# Fitting a nanobody around a glutamine

One glutamine, at the end of a helix in a bacterial DNA-binding protein, meets both the framework and the first binding loop of the nanobody described here. That protein is our target. All structures and outcomes are model predictions, so experiments might tell a different story.

Target sequence: MPKTKNLGIDLTPPAEVALAAEKGLALRRKYKRGGTNVGVARARDLKGRKSLSTQTIKRMVYFFQRHEIDKQAENFGNEDDPSAGYVAWLLWGGDPGRAWAEKLAAEIKASEGKPKDG

Starting nanobody: EVQLVESGGGLVQPGGSLTLSCAASGFTFSTYSMAWYRQAPGKKRELVAGISSQGFTKYMDSVKGRFTISRDNAKNSVYLQMNSLRAEDTAVYYCATALLIGGTYTRVWGQGTLVTVSS

Co-folded model of the target and the binder:
């Protein structure tokens, strides 16, 4: 793709996203619930602040859209007895990860809408 | 101020129907998932149905096929259509959401509306 737009967009997770992913991994180890192998791999990349692909950013947005309903479990957000949905939410970066991924997805889309020379 | 106000509860015979409504105010309703909980006397509160901001729904097993949760973002309202009601559905029904305020999840509850299913 000419003028790859993610080359000019920083796809490195911010510190708050990495911290949320780290919390998700810790809660998963402690309570032995939540997340799939994909979610654990996501959390490791986020915790390590590894630069992500644009495809991964879009997958994060999709995850958060599909799993928002899990917030309706009464113990969502409870770190002393977390729901499986809360652990999974954190593995993918939590609310900071959602905000970050949605912002980047919008930037990536706007950049893709400009590749033609006017 | 954040408010959730339920209405539509009442006395109904087994097999009957009721529609519960919940009017929301004080937050950006269209971006939050919503839920109905219920609590019968002497029992723990339980999640009955949830609906995401995108319209995905979940139901507890005992109400699947009988209850329908829906939302109208233009009216800041969420609904629970309850059909084929049974005595075991007797409970106070609560509208709820989880707001993220200052980094902390705060669950907001309505006042509740009583549904009694009795002969």
């Amino acid at each position: 793709m000419p003028k790859t737009k993610n080359l000019g967009i920083d796809l490195t997770p911010p510190a708050e996203v990495a911290l949320a992913a780290e919390k998700g991994l810790a809660l998963r180890r402690k309570y032995k619930r939540g997340g799939t192998n994909v979610g654990v791999a996501r959390a490791r990349d986020l915790k390590g602040r590894k630069s992500l692909s644009t495809q991964t950013i879009k997958r994060m947005v999709y995850f958060f859209q599909r799993h928002e309903i899990d917030k309706q479990a009464e113990n969502f957000g409870n770190e002393d007895d977390p729901s499986a949905g809360y652990v999974a939410w954190l593995l993918w970066g939590g609310d900071p990860g959602r905000a970050w991924a949605e912002k980047l997805a919008a930037e990536i889309k706007a950049s893709e809408g400009k590749p033609k020379d006017g | 101020e954040v408010q959730l106000v339920e209405s539509g509860g009442g006395l109904v015979q087994p097999g009957g129907s009721l529609t519960l409504s919940c009017a929301a105010s004080g937050f950006t309703f269209s971006t939050y998932s919503m839920a109905w909980y219920r609590q019968a006397p002497g029992k723990k509160r339980e999640l009955v149905a949830g609906i995401s901001s995108q319209g995905f729904t979940k139901y507890m097993d005992s109400v699947k096929g009988r209850f329908t949760i829906s939302r109208d973002n233009a009216k800041n309202s969420v609904y629970l259509q309850m059909n084929s009601l049974r005595a075991e559905d007797t409970a106070v029904y609560y509208c709820a959401t989880a707001l993220l305020i200052g980094g902390t999840y705060t669950r907001v509850w309505g006042q509740g509306t009583l549904v009694t299913v009795s002969s």

The glutamine is target Q72. Numbering runs sequentially along each chain, without an antibody scheme. Every change is in the binder, and each mutant is built on the running best and compared with it.

## 1. L100K+R107N

Problem: In CDR3, L100 grazes target D95, while R107 hydrogen-bonds to the target backbone at K71 and A73 and rests against E74. How does affinity compare after L100K+R107N?

Solution: Predicted affinity is comparable, so the starting design stays. K100 forms a salt bridge with target D95, and N107 bonds to target Q72's backbone. The new contacts may offset the lost ones.

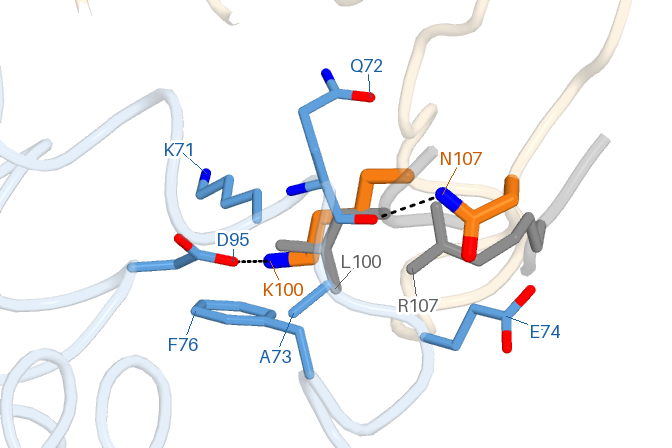
L100K+R107N near target K71, Q72, A73 and D95, with old side chains gray, new ones orange and target residues blue. Each close-up shows one of several predicted models, with close polar atoms joined by dashes; a bond that most other predictions lack is treated as absent in the text.

## 2. T31K

Problem: T31 in CDR1 only brushes target E68. Is T31K likely to strengthen binding?

Solution: No, it is predicted to be neutral and is not kept. Lysine also only brushes E68, forming no salt bridge despite its opposite charge.

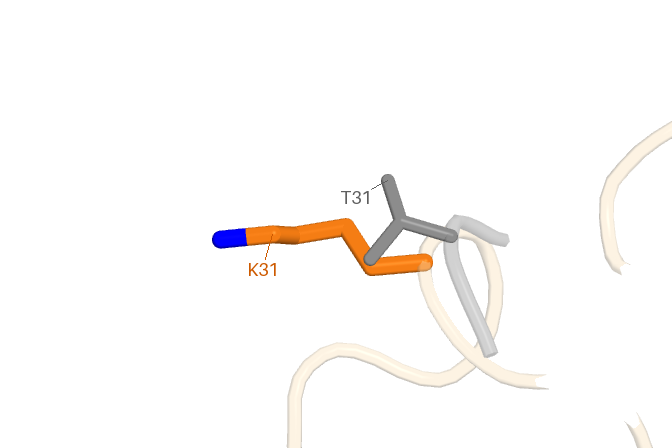
T31K, with no target residue close enough to draw.

## 3. L100Y+T104V

Problem: L100 grazes target D95, and its CDR3 neighbour T104 has no lasting target contact. Is L100Y+T104V favourable?

Solution: Yes, the prediction is favourable, making this the running best. Y100 lies against target D95, and binder Y105 trades target K71 for Y86. V104 remains uninvolved, so tyrosine's broad ring is a plausible cause, though the pair cannot establish that.

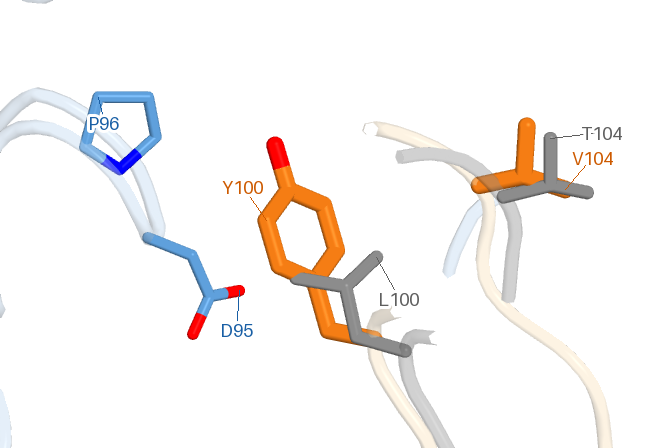
L100Y+T104V with target D95 and P96.

## 4. F56L+R107V

Problem: F56 in CDR2 leans on target Q65 and R66. R107 bonds to target Q72 and the backbone of K71 and A73. What follows from F56L+R107V?

Solution: Predicted binding is greatly reduced. L56 only skims the target, and V107 loses steady contact. Valine's side chain cannot hydrogen-bond, which may explain part of the loss.

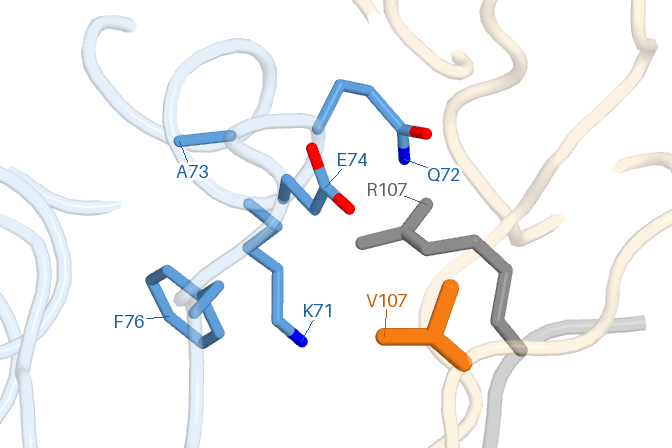
R107V near target K71, Q72, A73 and E74.

## 5. A98N

Problem: A98 in CDR3 scarcely reaches target K71 and Q72. What is the effect of A98N?

Solution: Modelled binding improves, and the change is kept. N98 hydrogen-bonds to target K71's backbone. Its amide apparently reaches a polar partner that alanine's methyl group cannot use.

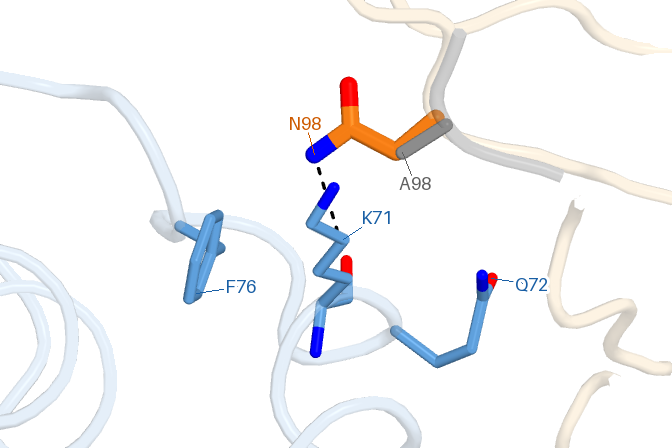
A98N beside target K71, Q72 and F76.

## 6. S53R+R107Q

Problem: S53 in CDR2 bonds to target E68 through both backbone and side chain, while R107 bonds along target K71 to A73. How does binding shift with S53R+R107Q?

Solution: It is predicted to shift far downward. R53 gains a salt bridge with target E102, but loses the side-chain bond to E68 and approaches the target's positive R98. Q107 merely grazes target Q72. Repulsion and lost bonds could both contribute.

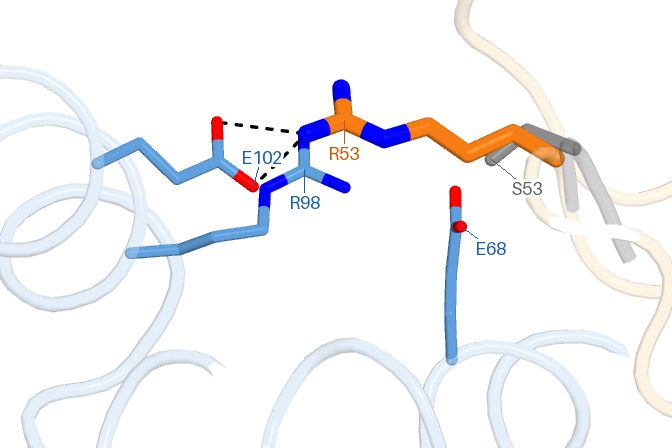
S53R among target E68, R98 and E102.

## 7. S33T

Problem: S33 in CDR1 nestles against target E68 and Q72, hydrogen-bonding to both. How would affinity compare with only S33T changed?

Solution: Computed affinity is roughly unchanged, and serine stays. T33 makes only light contact, but binder N98 and R107 gain bonds to the target backbone at F76 and Q72, perhaps compensating.

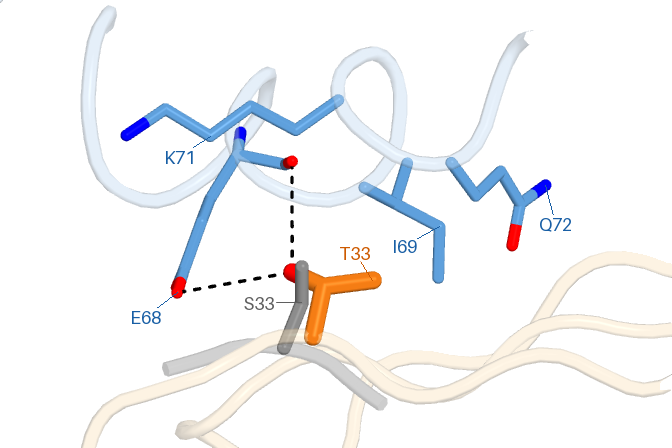
S33T near target E68, I69 and Q72.

## 8. Y100K+R107D

Problem: Y100 rests on target D95, and R107 bonds along target K71 to A73. Is Y100K+R107D likely to strengthen binding?

Solution: No, predicted binding weakens sharply. K100 forms a salt bridge with target D95, but D107 has no stable contact. Aspartate is short and cannot donate bonds to backbone carbonyls, and losing the ring at 100 may add to the cost.

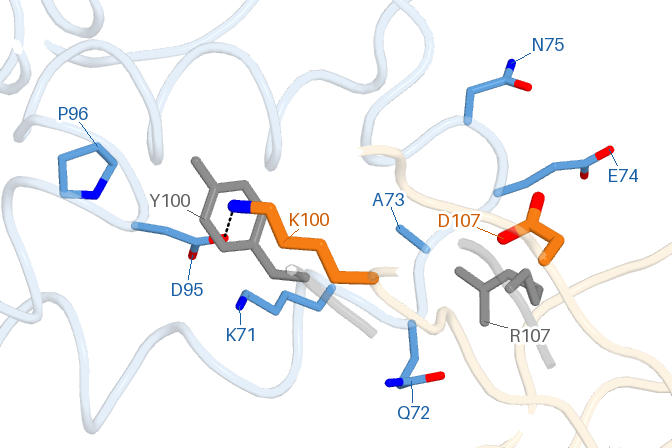
Y100K+R107D near target K71, A73, E74 and D95.

## 9. Y100K+Y105W

Problem: Y100 touches target D95. Y105, also in CDR3, bonds to that aspartate and lies against target F76, G77 and Y86. Is Y100K+Y105W favourable?

Solution: No, the prediction is strongly unfavourable. K100 hardly reaches D95. W105 contacts target K71, F76 and G77, but loses Y86 and the D95 bond. The larger ring may fit poorly, though either change could be responsible.

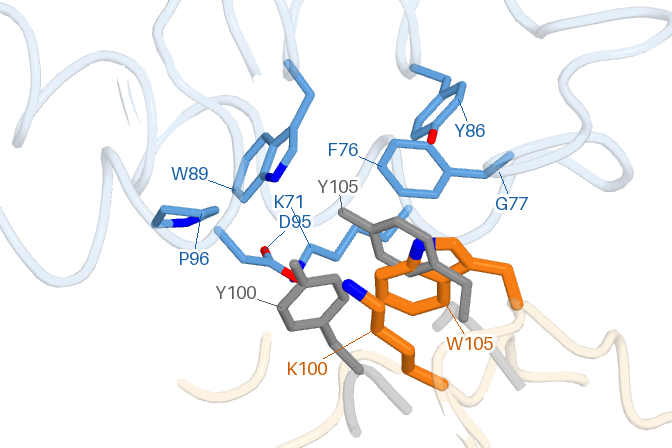
Y100K+Y105W with target K71, F76, Y86 and D95.

## 10. Y100I+R107Q

Problem: Y100 covers target D95, while R107 reaches target K71, Q72 and A73. What is the consequence of Y100I+R107Q?

Solution: Modelled binding is much reduced. I100 only grazes D95, Q107 leans on target E74 without arginine's hydrogen bonds, and binder Y105 leaves target Y86. CDR3 seems to loosen at several points.

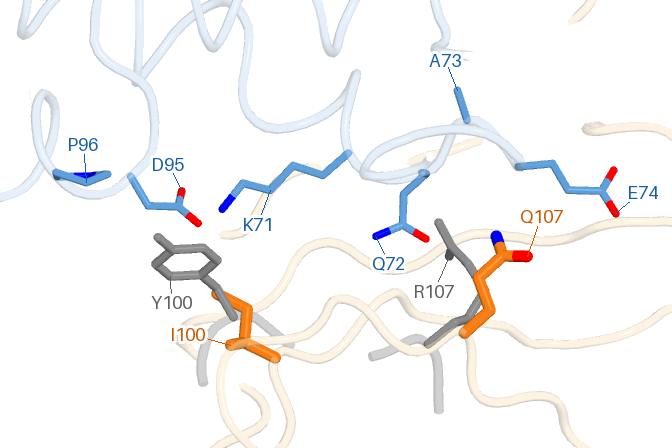
Y100I+R107Q near target Q72, E74 and D95.

## 11. T31N+Y105T

Problem: T31 brushes target E68, while Y105 meets target F76, G77, Y86 and D95. How does T31N+Y105T affect binding?

Solution: Predicted binding suffers badly. The nanobody cannot be placed reliably on the target, so there are no contacts to interpret. Losing the ring at 105 is a plausible but unproven cause.

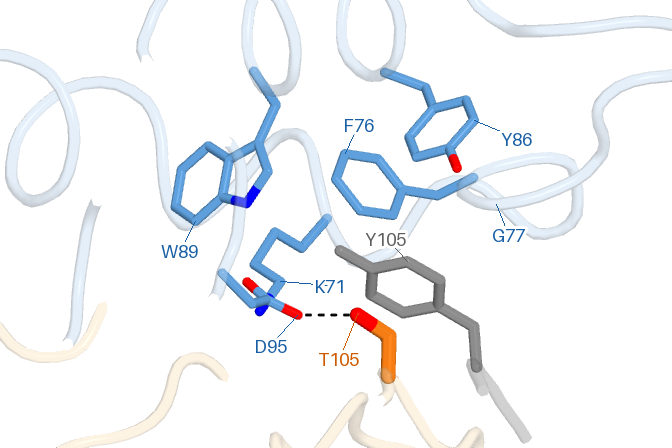
Y105T with target F76, G77, Y86 and D95.

## 12. Y100Q

Problem: The ring of Y100 sits against target D95. Does binding shift with Y100Q?

Solution: It shifts downward in the prediction. Q100 still touches D95 and adds a hydrogen bond, while binder S33 loses its bond to target E68 and binder L47 leaves target Q72. A flexible amide may support the interface less well than tyrosine's ring.

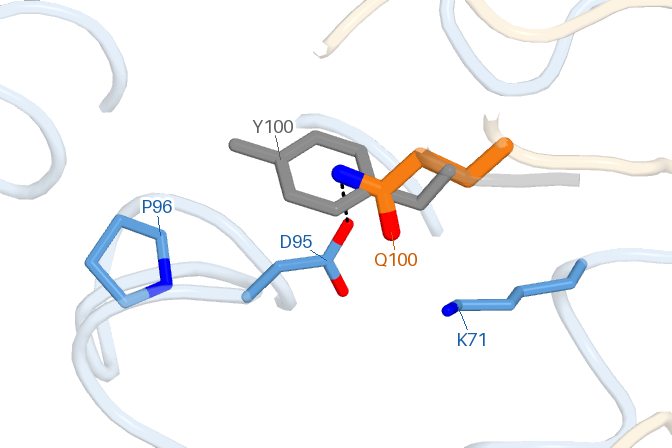
Y100Q beside target K71, D95 and P96.

## 13. F56L+A96V

Problem: F56 now only skims target Q65, R66 and I69. A96, at the base of CDR3, grazes target Q72. How does affinity compare after F56L+A96V?

Solution: Predicted affinity is higher, and both changes join the running best. L56 settles against target R66, while V96 still just grazes Q72. Binder R107 trades its Q72 bond for contact with target E74. Packing may improve, but neither change earns the credit alone.

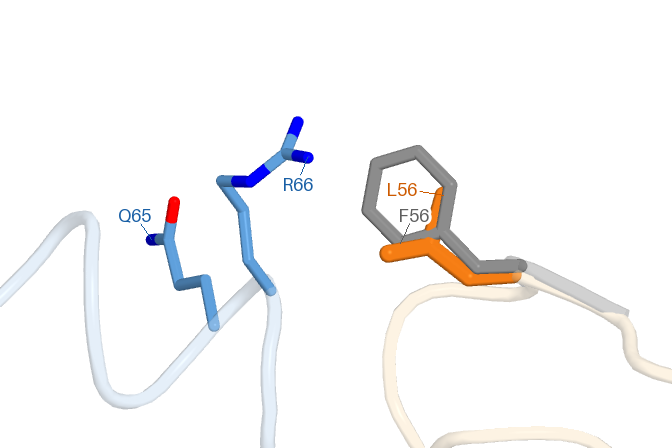
F56L beside target Q65 and R66.

## 14. Y105F

Problem: Y105 lies against target F76, G77, Y86 and D95, hydrogen-bonding to the last. Is Y105F likely to strengthen binding?

Solution: No, binding is predicted to weaken. F105 keeps the other contacts but loses D95. Only a hydroxyl is removed, which strongly suggests that its bond to the carboxylate matters.

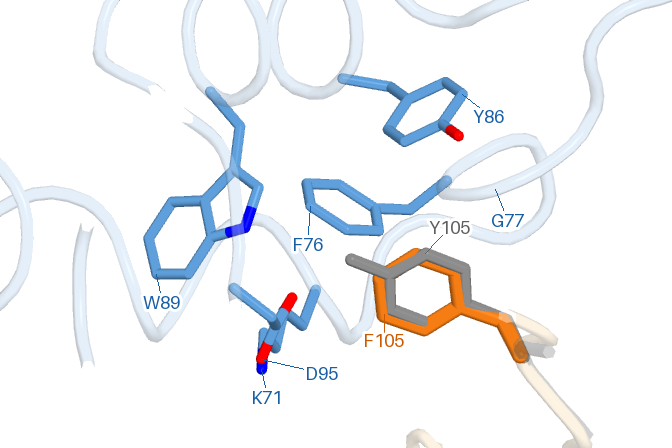
Y105F among target F76, G77, Y86 and D95.

## 15. Y100H

Problem: Y100 contacts target D95 without a hydrogen bond. Is Y100H favourable?

Solution: No, it is modelled as unfavourable. H100 keeps the contact and adds a bond to D95, so the contacts do not explain the drop. As with glutamine, the bond may not repay the cost of shedding water.

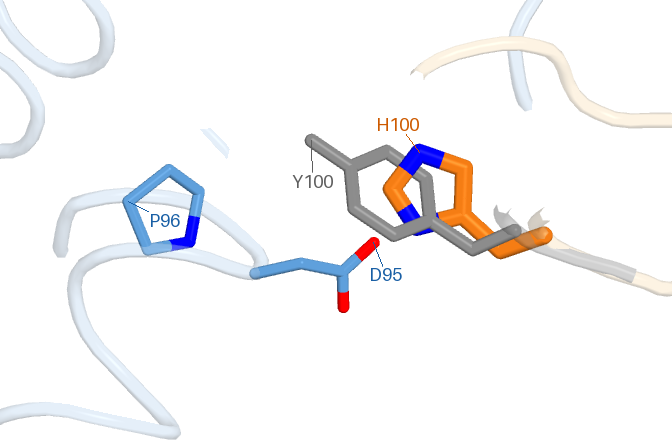
Y100H beside target D95 and P96.

## 16. S52V

Problem: S52 in CDR2 lightly touches target E68 and I69. What does S52V do to binding?

Solution: Predicted binding falls steeply. V52 presses against both residues, while binder S33 loses its backbone bonds to target E68 and Q72, despite gaining a side-chain bond to E68. The branched valine may crowd this polar network.

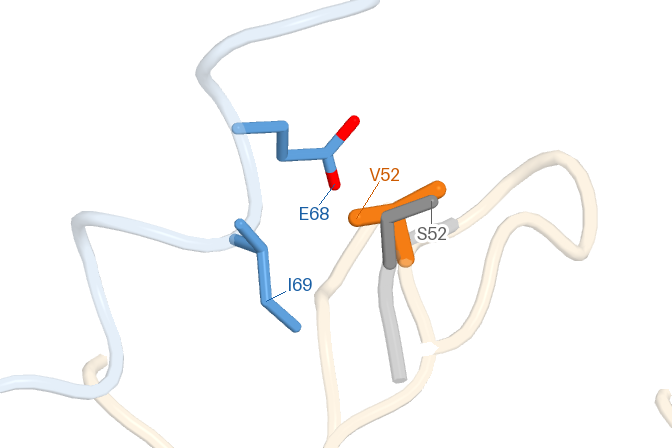
S52V beside target E68 and I69.

## 17. S33Y+L56D

Problem: S33 bonds to target E68 and Q72, and L56 rests on target R66. What is the effect of S33Y+L56D?

Solution: Computed binding suffers greatly. Y33 spreads over target E68, I69, K71 and Q72 but loses the Q72 bonds. D56 forms no salt bridge with R66, and binder K58 loses its bridge to target D70. Crowding at 33 and lost packing at 56 may both matter.

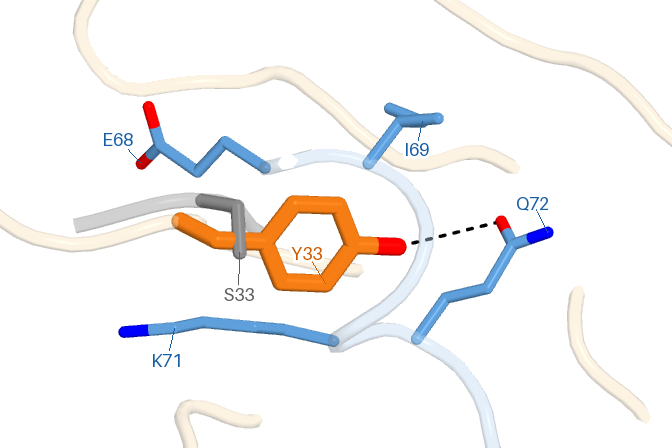
S33Y against target E68, I69, K71 and Q72.

## What this target wants

The overall best is mutant 13, carrying F56L+A96V+A98N+L100Y+T104V. It is predicted to bind far better than the starting design, with a confidently modelled interface.

Final nanobody: EVQLVESGGGLVQPGGSLTLSCAASGFTFSTYSMAWYRQAPGKKRELVAGISSQGLTKYMDSVKGRFTISRDNAKNSVYLQMNSLRAEDTAVYYCVTNLYIGGVYTRVWGQGTLVTVSS

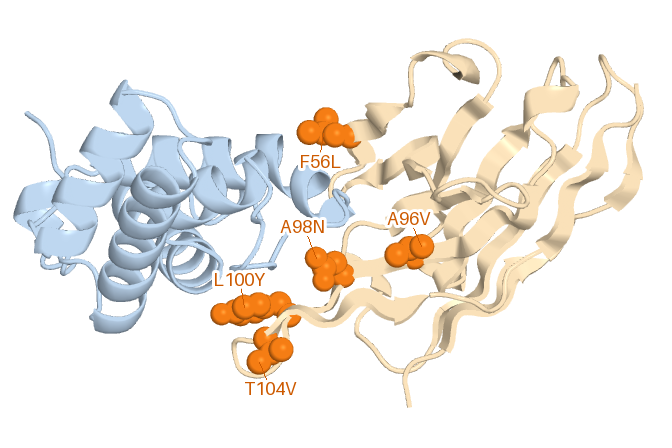
The final complex, with the target pale blue, the binder pale orange and changed side chains as orange spheres.

The predictions favour two tyrosines in the binder's CDR3. Y105 lays its ring against target F76, G77 and Y86 and bonds to D95. Y100 packs against that same aspartate and outperforms glutamine and histidine, even though both bond to it. N98 supplies an amide for target K71's backbone. Arginine is the safer choice at 107: mutants replacing it fare far worse except for L100K+R107N, though all carry a second change.

Around target E68 and Q72, the predictions favour small polar binder residues: serine or threonine at 33, and serine at 52 and 53. L56, V96 and V104 are supported only as parts of paired changes. The framework completes the interface, with binder A35, Y37 and L47 around target Q72, and binder R45 and K58 forming salt bridges with target E74 and D70.

The predictions argue against adding bulk near target E68, removing the hydroxyl from binder Y105, or assuming that an extra hydrogen bond or salt bridge is worth the packing it replaces.